Replacements in a nanobody against a C-type lysozyme inhibitor domain

The surface covered by this nanobody combined a glutamate-rich loop with neighbouring strands that carried nonpolar side chains among charged ones. It belonged to the C-type lysozyme inhibitor domain-containing protein of Paramagnetospirillum marisnigri.

Target sequence: MLGALAWPQSLAAATRNCTSDILLQCRKAGCEPPEELHSNLVIDYGRRSLTYCVGTACFEARLAVVKSQGEELIAFNGQRVQPGEPRFAGGLATIYQGGKSATVGRFEADGSASFSPMTCE

Starting nanobody: QVQLVESGGGLVQAGGSLRLSCAASGSTGRSVSMGWYRQAPGKQRELVATIFSSGNTNYADSVKGRFTISRDNAKNTVYLQMNSLKPEDTAVYYCRHTILRGFTLLPYWGQGTQVTVSS

Backbone model:
């Protein structure tokens, strides 16, 4: 057997930055037309965290990564609850196409779902 | 609480023009988009035009080049200038605002205004 593989990349360098200008939302009654709304997702694998922003609203959450055949599935729940704002129940992000694409989705306590197809650096 | 009030509908001859307006009042969440939908008798409601907070617009193919959407942010009002009207444009026109509250998109609808285009 040959020697060990090369040392893994630095934890400090393991980040992924994704953006979108499209937000889709579906409710039990049906789906709404796409909204043009900027969002970004920053995944920090070293810190095992992500930051997700939609418009001016942002949150940070701890991540759990489940890999399958070269894709990543990232589960998160984290929220900042302001008085009068709906709570969301959780979210998922998929990373695919060699890490160049992502889709992030979240689910609201009222049962609605929203998602953004994203481009990653 | 957001309330939407449409105005400007009516009867017009084919080839004519109308301008619809829709003012939003009440709760002050910022609109991320404003738009117009229409529903003809026996048909499903369809998108006519949307204007986003960026200023970008989107139009249904059937109205491109004839209709123009615009907004006045100071009045929280969206307009639809409808030119070269056809009998096929006859419908109830509904105003829609979408407001972002926290991470949730909240759509609001007006009660509708009738547009009738006679030949």

All structures and binding effects here were computed and would need confirming by experiment. Residues are numbered sequentially along each chain, without an antibody scheme.

The nanobody's three binding loops, CDR1, CDR2 and CDR3, together met the target's Glu32, Glu35 and Glu36, while CDR3 also reached across the strands. Each round changed the best design so far, called the baseline, which began as the starting nanobody.

1. F103V shortened a CDR3 side chain that lay against the target's Val54, Ala57, Cys58, Phe59 and Arg106. The predicted call was no difference. Valine still touched Val54, Ala57 and Arg106 and kept the backbone hydrogen bond to Arg106, suggesting that the full ring was dispensable.

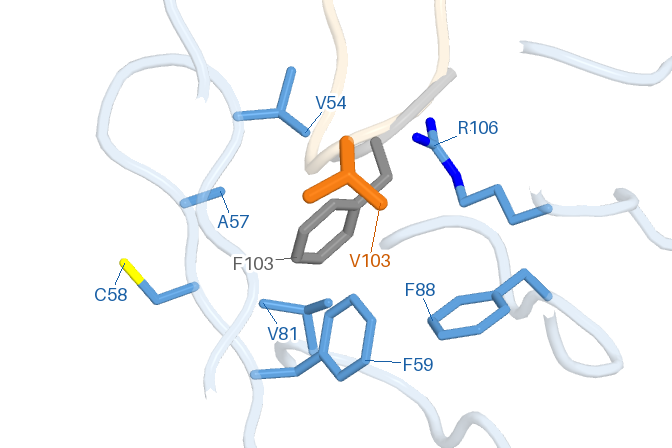
F103V near target Val54, Ala57, Phe59 and Arg106, with the old side chain gray, the new one orange and target residues blue. Here and below, any dashes link polar atoms that lie close in one sampled model; the discussion ignores those that don't recur across predictions.

2. R101L/T104N replaced two CDR3 residues: Arg101 grazed the target's Gly84 to Pro86, while Thr104 touched Pro86 and hydrogen-bonded to Glu108. Compared with the baseline, the pair was predicted to preserve affinity. Neither new residue held a steady contact, so the old contacts probably contributed little.

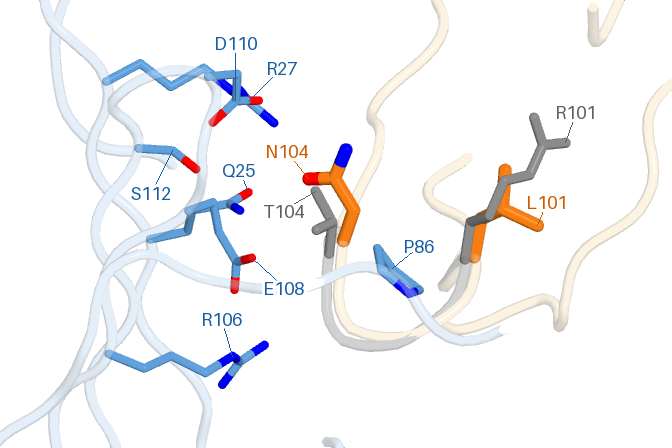
R101L/T104N with target Pro86, Arg106 and Glu108.

3. T104Y put a ring in place of the threonine beside target Pro86 and Glu108. Once it was made, the modelled nanobody bound as before. Tyrosine kept both partners and added a hydrogen bond to the target's Arg87 backbone, without evident benefit.

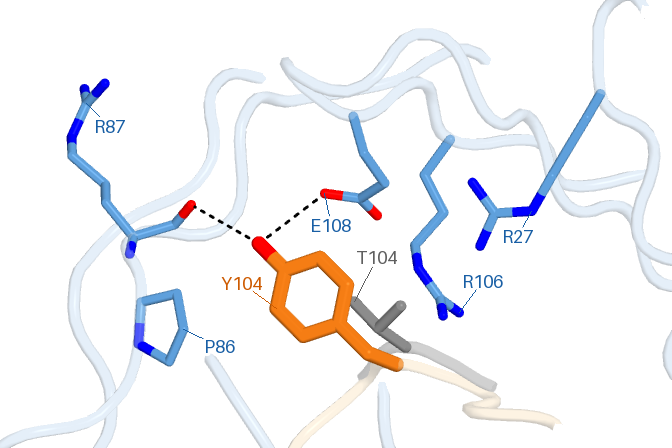
T104Y with target Pro86, Arg87 and Glu108.

4. F103D placed an acid where phenylalanine had covered the nonpolar patch around target Val54 and Phe59. With it introduced, predicted affinity fell. Aspartate touched Ala57 and formed a salt bridge with Arg106, but gave up the other contacts, and the binder's Leu100 left Val54. The bridge probably could not repay the cost of stripping water from a charge.

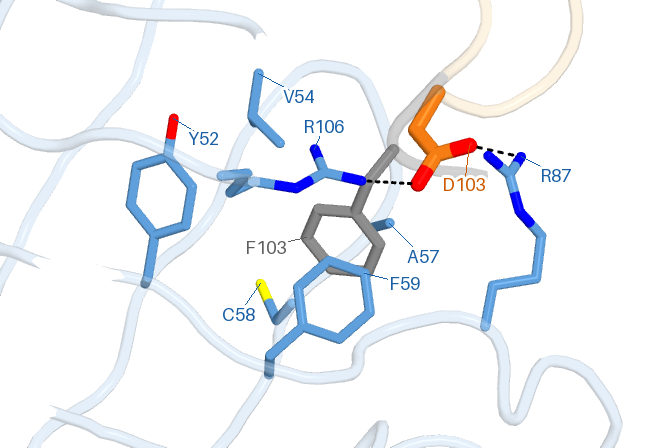
F103D with target Val54, Ala57, Phe59 and Arg106.

5. T104R gave a positive charge to the position that hydrogen-bonded to target Glu108. This form was predicted to perform on a par with the baseline. Arginine lay against Glu108 and paired with target Asp110, perhaps only offsetting the lost threonine contacts.

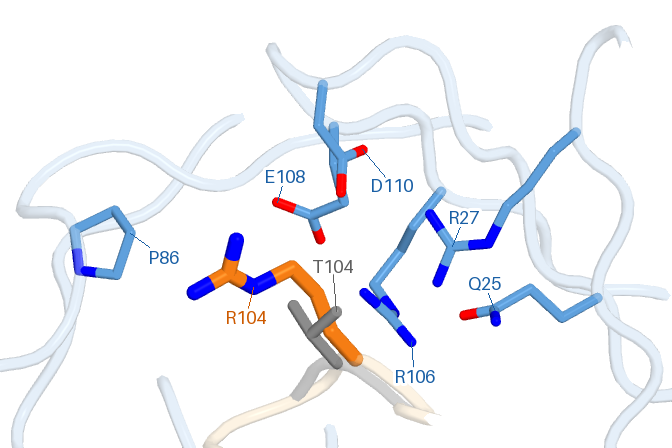
T104R with target Pro86, Glu108 and Asp110.

6. F103A removed the ring that spanned the target's nonpolar patch. The computed verdict was neutral for binding. Alanine retained Val54, Phe59 and the backbone hydrogen bond to Arg106. Set beside aspartate, it suggested that nonpolar character mattered more here than size.

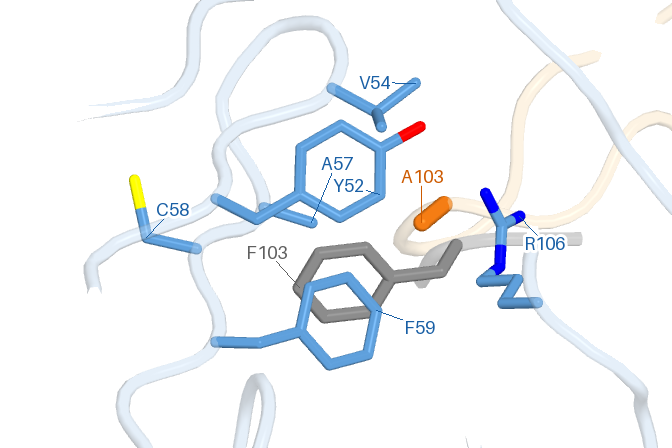
F103A with target Val54, Phe59 and Arg106.

7. R101T shortened the arginine that skimmed the target loop around Glu85. The prediction showed no difference. Threonine found no lasting partner, consistent with a peripheral position. Elsewhere, binder Pro107 gained target Glu32, while binder Leu100 and Leu105 lost Val54 and Gln25, respectively.

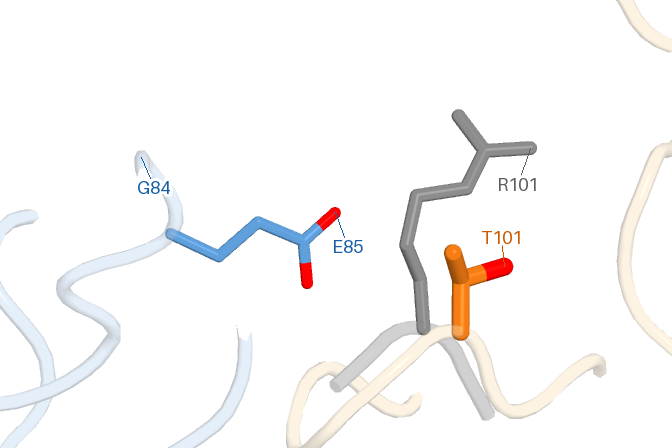
R101T with target Gly84 and Glu85.

8. R96N/F103D replaced both the CDR3 arginine that formed salt bridges with target Glu32 and Glu35 and the ring on the nonpolar patch. Relative to the baseline, the pair was predicted to reduce affinity greatly. The variant could not be placed reliably, leaving its contacts unknown. F103D alone had cost less, so losing the arginine's charge pairing probably added to the damage.

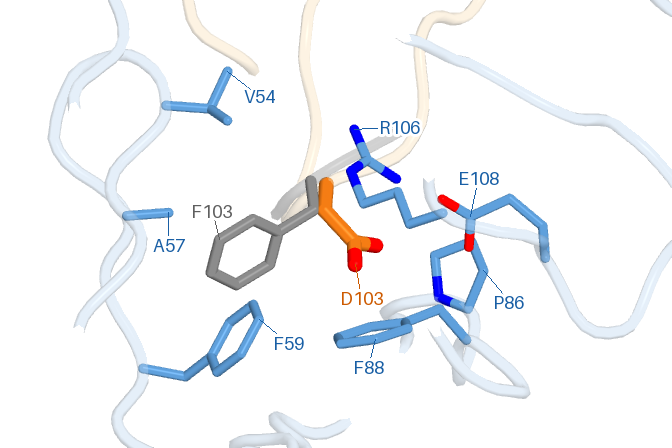
F103D in the R96N/F103D variant, laid onto the baseline pose, with target Val54, Phe59 and Arg106.

9. L105T changed a CDR3 leucine that touched target Leu23, Gln25 and Glu35 and made a backbone hydrogen bond to Arg27. With it in place, the nanobody was expected to bind as before. Threonine kept Leu23 and hydrogen-bonded to Gln25, while binder Arg101 and Leu106 settled against target Pro86, possibly compensating for the losses.

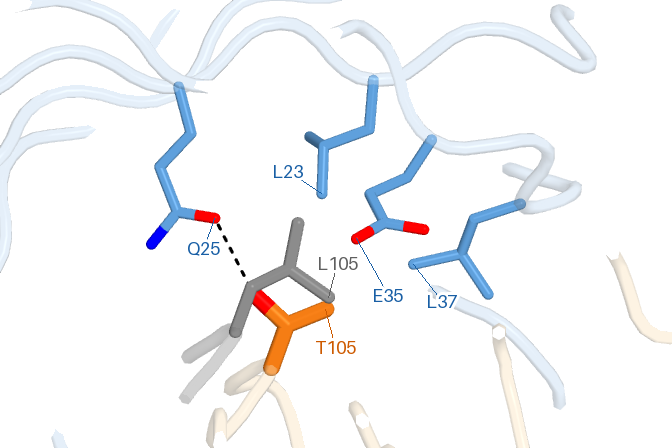
L105T with target Leu23, Gln25 and Glu35.

10. L105F enlarged the same side chain beside target Leu23, Gln25 and Glu35. With this replacement, computed affinity held steady. Phenylalanine kept the old contacts, reached Glu32 and added a backbone hydrogen bond to Gln25. The site seemed to accept several shapes without rewarding bulk.

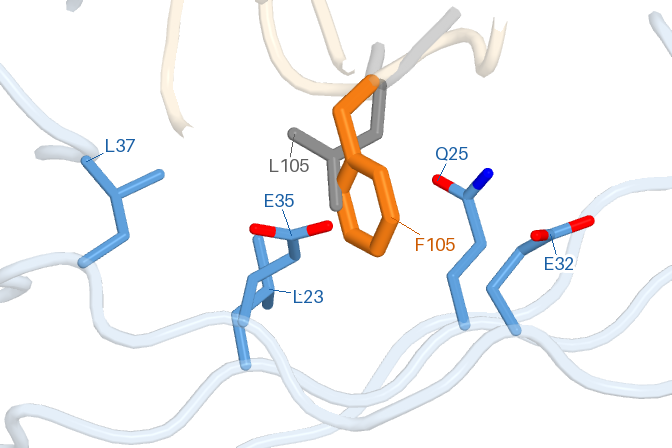
L105F with target Leu23, Gln25, Glu32 and Glu35.

11. F103E exchanged the ring over target Val54 and Phe59 for a longer acid than aspartate. In the prediction, this form performed worse than the baseline. Glutamate kept Ala57, Phe59 and Arg106 and formed a salt bridge with target Arg80, but sat near the negative Glu108. Binder Leu100 and Leu105 also lost some packing. Repulsion and a charge on nonpolar surface probably outweighed the bridge.

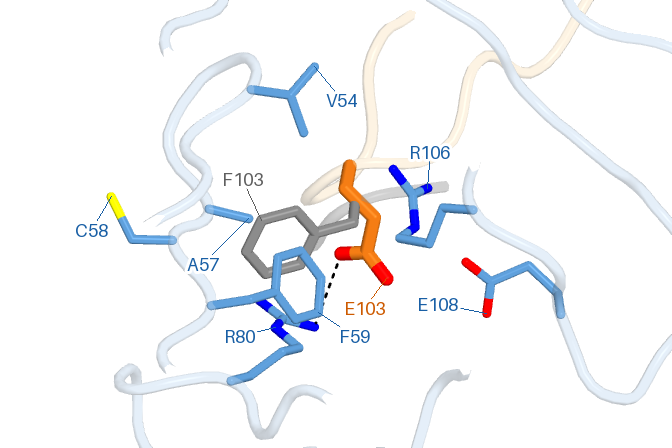
F103E with target Phe59, Arg80, Arg106 and Glu108.

12. N56K/L105T altered a CDR2 asparagine hydrogen-bonded to target Glu36, along with the leucine beside Leu23 and Gln25. The predicted verdict was neutral, leaving the starting nanobody as the baseline. Lysine formed a salt bridge with Glu36, and threonine again met Leu23 and Gln25. Since L105T alone was neutral, lysine apparently made an even trade.

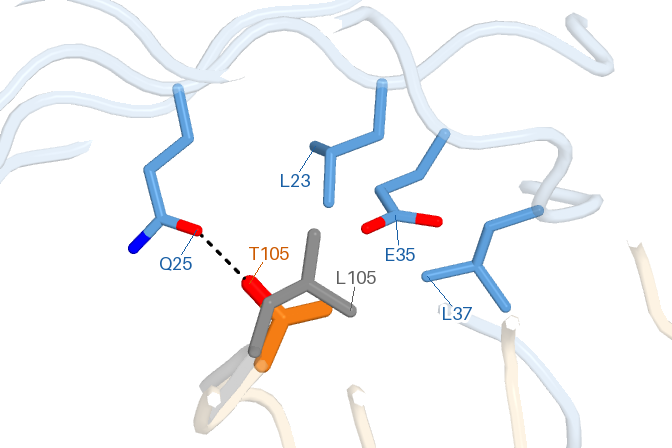
L105T in the N56K/L105T variant, with target Leu23, Gln25 and Glu35.

13. F52W enlarged a CDR2 ring that rested on target Glu35 and Glu36. The computed call was better, and this design became the baseline. Tryptophan stayed against Glu36 and hydrogen-bonded to Glu35. Its ring NH, a donor that phenylalanine lacks, probably suited this acidic loop.

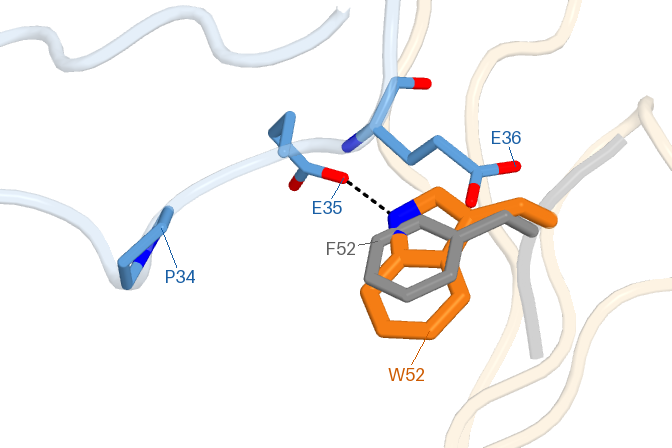
F52W with target Pro34, Glu35 and Glu36.

14. S33H/F103K replaced the CDR1 serine hydrogen-bonded to target Glu35 and the ring on the nonpolar patch, which now also touched Val81. Compared with the baseline, the pair was predicted to reduce affinity sharply. No dependable binding arrangement emerged. Histidine may have crowded Glu35, or lysine may have suited the patch poorly, but neither was tested alone.

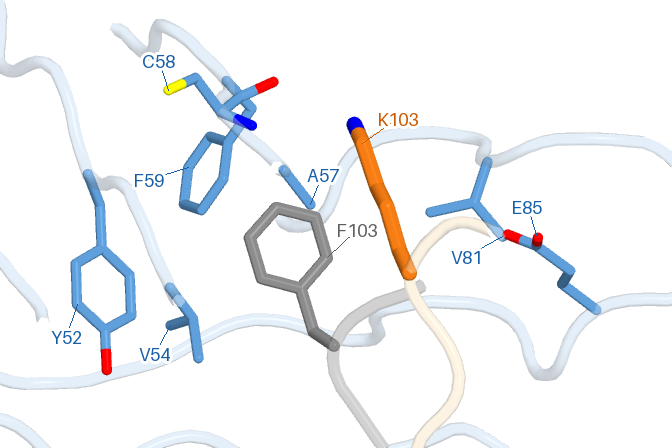
F103K in the S33H/F103K variant, laid onto the baseline pose, with target Val54, Phe59 and Val81.

15. L106K changed a CDR3 leucine that only brushed target Arg27. Once it was made, the modelled nanobody bound more loosely. Lysine had no stable target partner, so direct contacts did not explain the loss, although a positive charge near Arg27 may have been unfavorable.

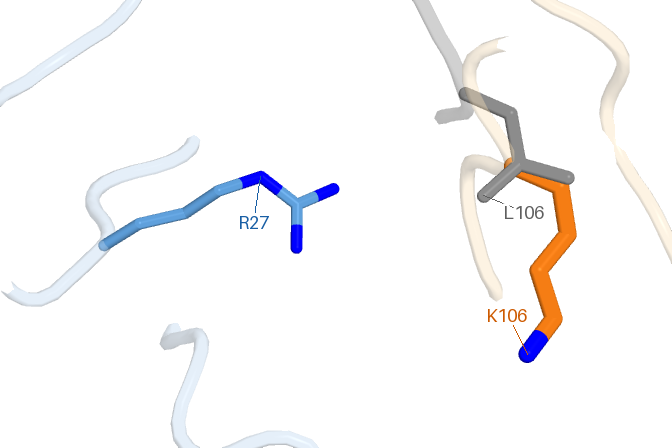
L106K with target Arg27.

16. R30Y replaced a CDR1 arginine that touched and hydrogen-bonded to target Thr56. With tyrosine introduced, predicted affinity was unchanged. The ring lay against target Leu37 instead, apparently exchanging one contact for another of similar worth.

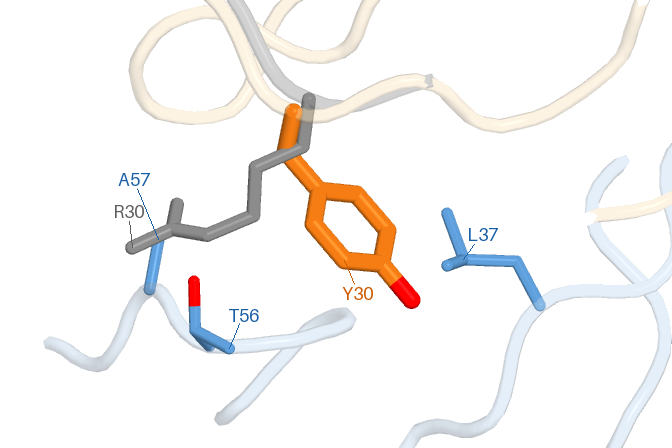
R30Y with target Leu37, Thr56 and Ala57.

17. W52F/G102K reverted the tryptophan at target Glu35 and Glu36 and replaced a CDR3 glycine that lightly touched Ala57 and Glu85. This form was predicted to perform worse than the baseline, so Trp52 stayed. Lysine formed a salt bridge with Glu85, but Phe52 lacked the hydrogen bond to Glu35, and binder Phe103 and Thr104 lost their links to Val81 and Glu108. Given round 13, the reversion could have accounted for the decline.

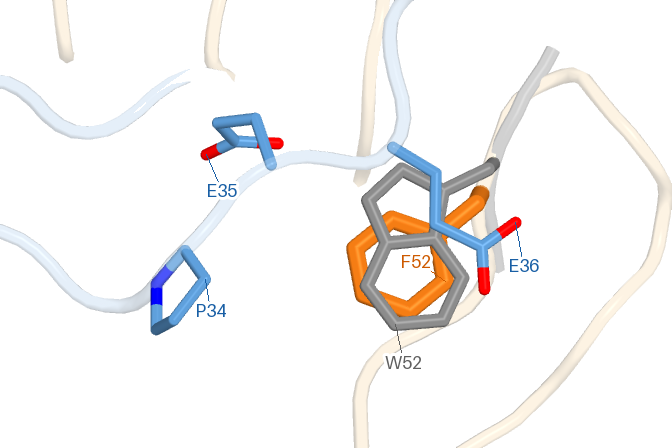
W52F in the W52F/G102K variant, with target Pro34, Glu35 and Glu36.

18. F103S put a small polar residue in place of the ring on the target's nonpolar patch. The computed verdict was destabilizing for binding. Serine retained only Phe59 and the backbone hydrogen bond to Arg106. Binder Val32 and Trp52 also lost their links to Glu35, and Leu100 left Val54. Alanine had been tolerated, though on the earlier baseline, so polarity was a likelier cause than size.

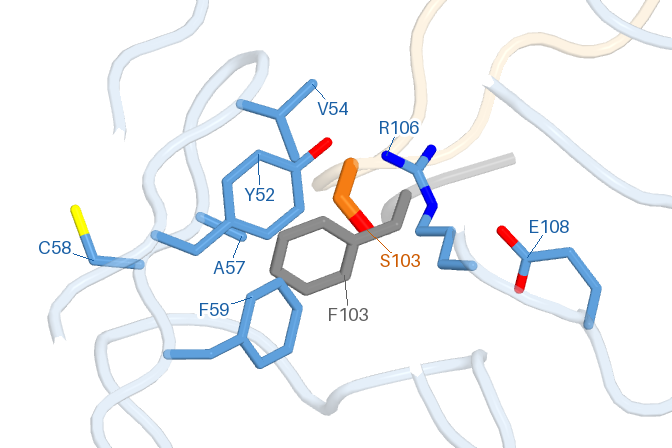
F103S with target Val54, Phe59 and Arg106.

19. M34F/L106F replaced a CDR1 methionine with no steady target contact and the leucine at the edge of target Arg27. The predicted call was better, and both replacements were kept. Phe34 remained off the target and Phe106 still only grazed Arg27, while binder Phe103 left Val81 and Thr104 lost its hydrogen bond to Glu108. These contacts did not explain the gain. The rings may have steadied the binder's loops, but neither could be credited separately.

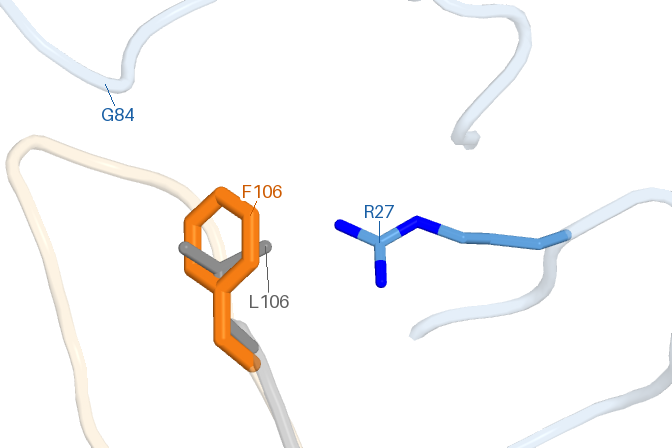
L106F in the M34F/L106F variant, with target Arg27 and Gly84.

The best design overall carried M34F/F52W/L106F. It was predicted to be far better than the start, with moderate confidence in its modelled interface.

Final nanobody: QVQLVESGGGLVQAGGSLRLSCAASGSTGRSVSFGWYRQAPGKQRELVATIWSSGNTNYADSVKGRFTISRDNAKNTVYLQMNSLKPEDTAVYYCRHTILRGFTLFPYWGQGTQVTVSS

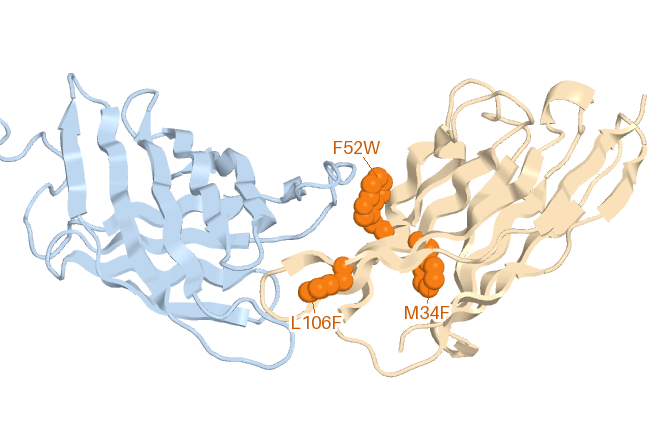
The whole final complex, with the target pale blue, the binder pale orange and the M34F/F52W/L106F side chains as orange spheres.

The predictions favored a binder that met the target's acidic loop with hydrogen-bond donors and a positive charge: Ser33, Trp52 and Thr98 at Glu35, Ser54 and Asn56 at Glu36, and Arg96 at Glu32. Tryptophan at 52 was the only gain traced to a single replacement, while phenylalanines at 34 and 106 were favored as a pair.

On the target's strands, binder Leu100, Phe103 and Leu105 supplied the packing. The predictions favored a nonpolar side chain at 103, large or small, and tolerated variety at 101, 104 and 105. They argued against acids or serine at 103, lysine at 106, and the combinations that put a charge at 103 while replacing Ser33 or Arg96. No variant with a newly introduced salt bridge improved predicted binding.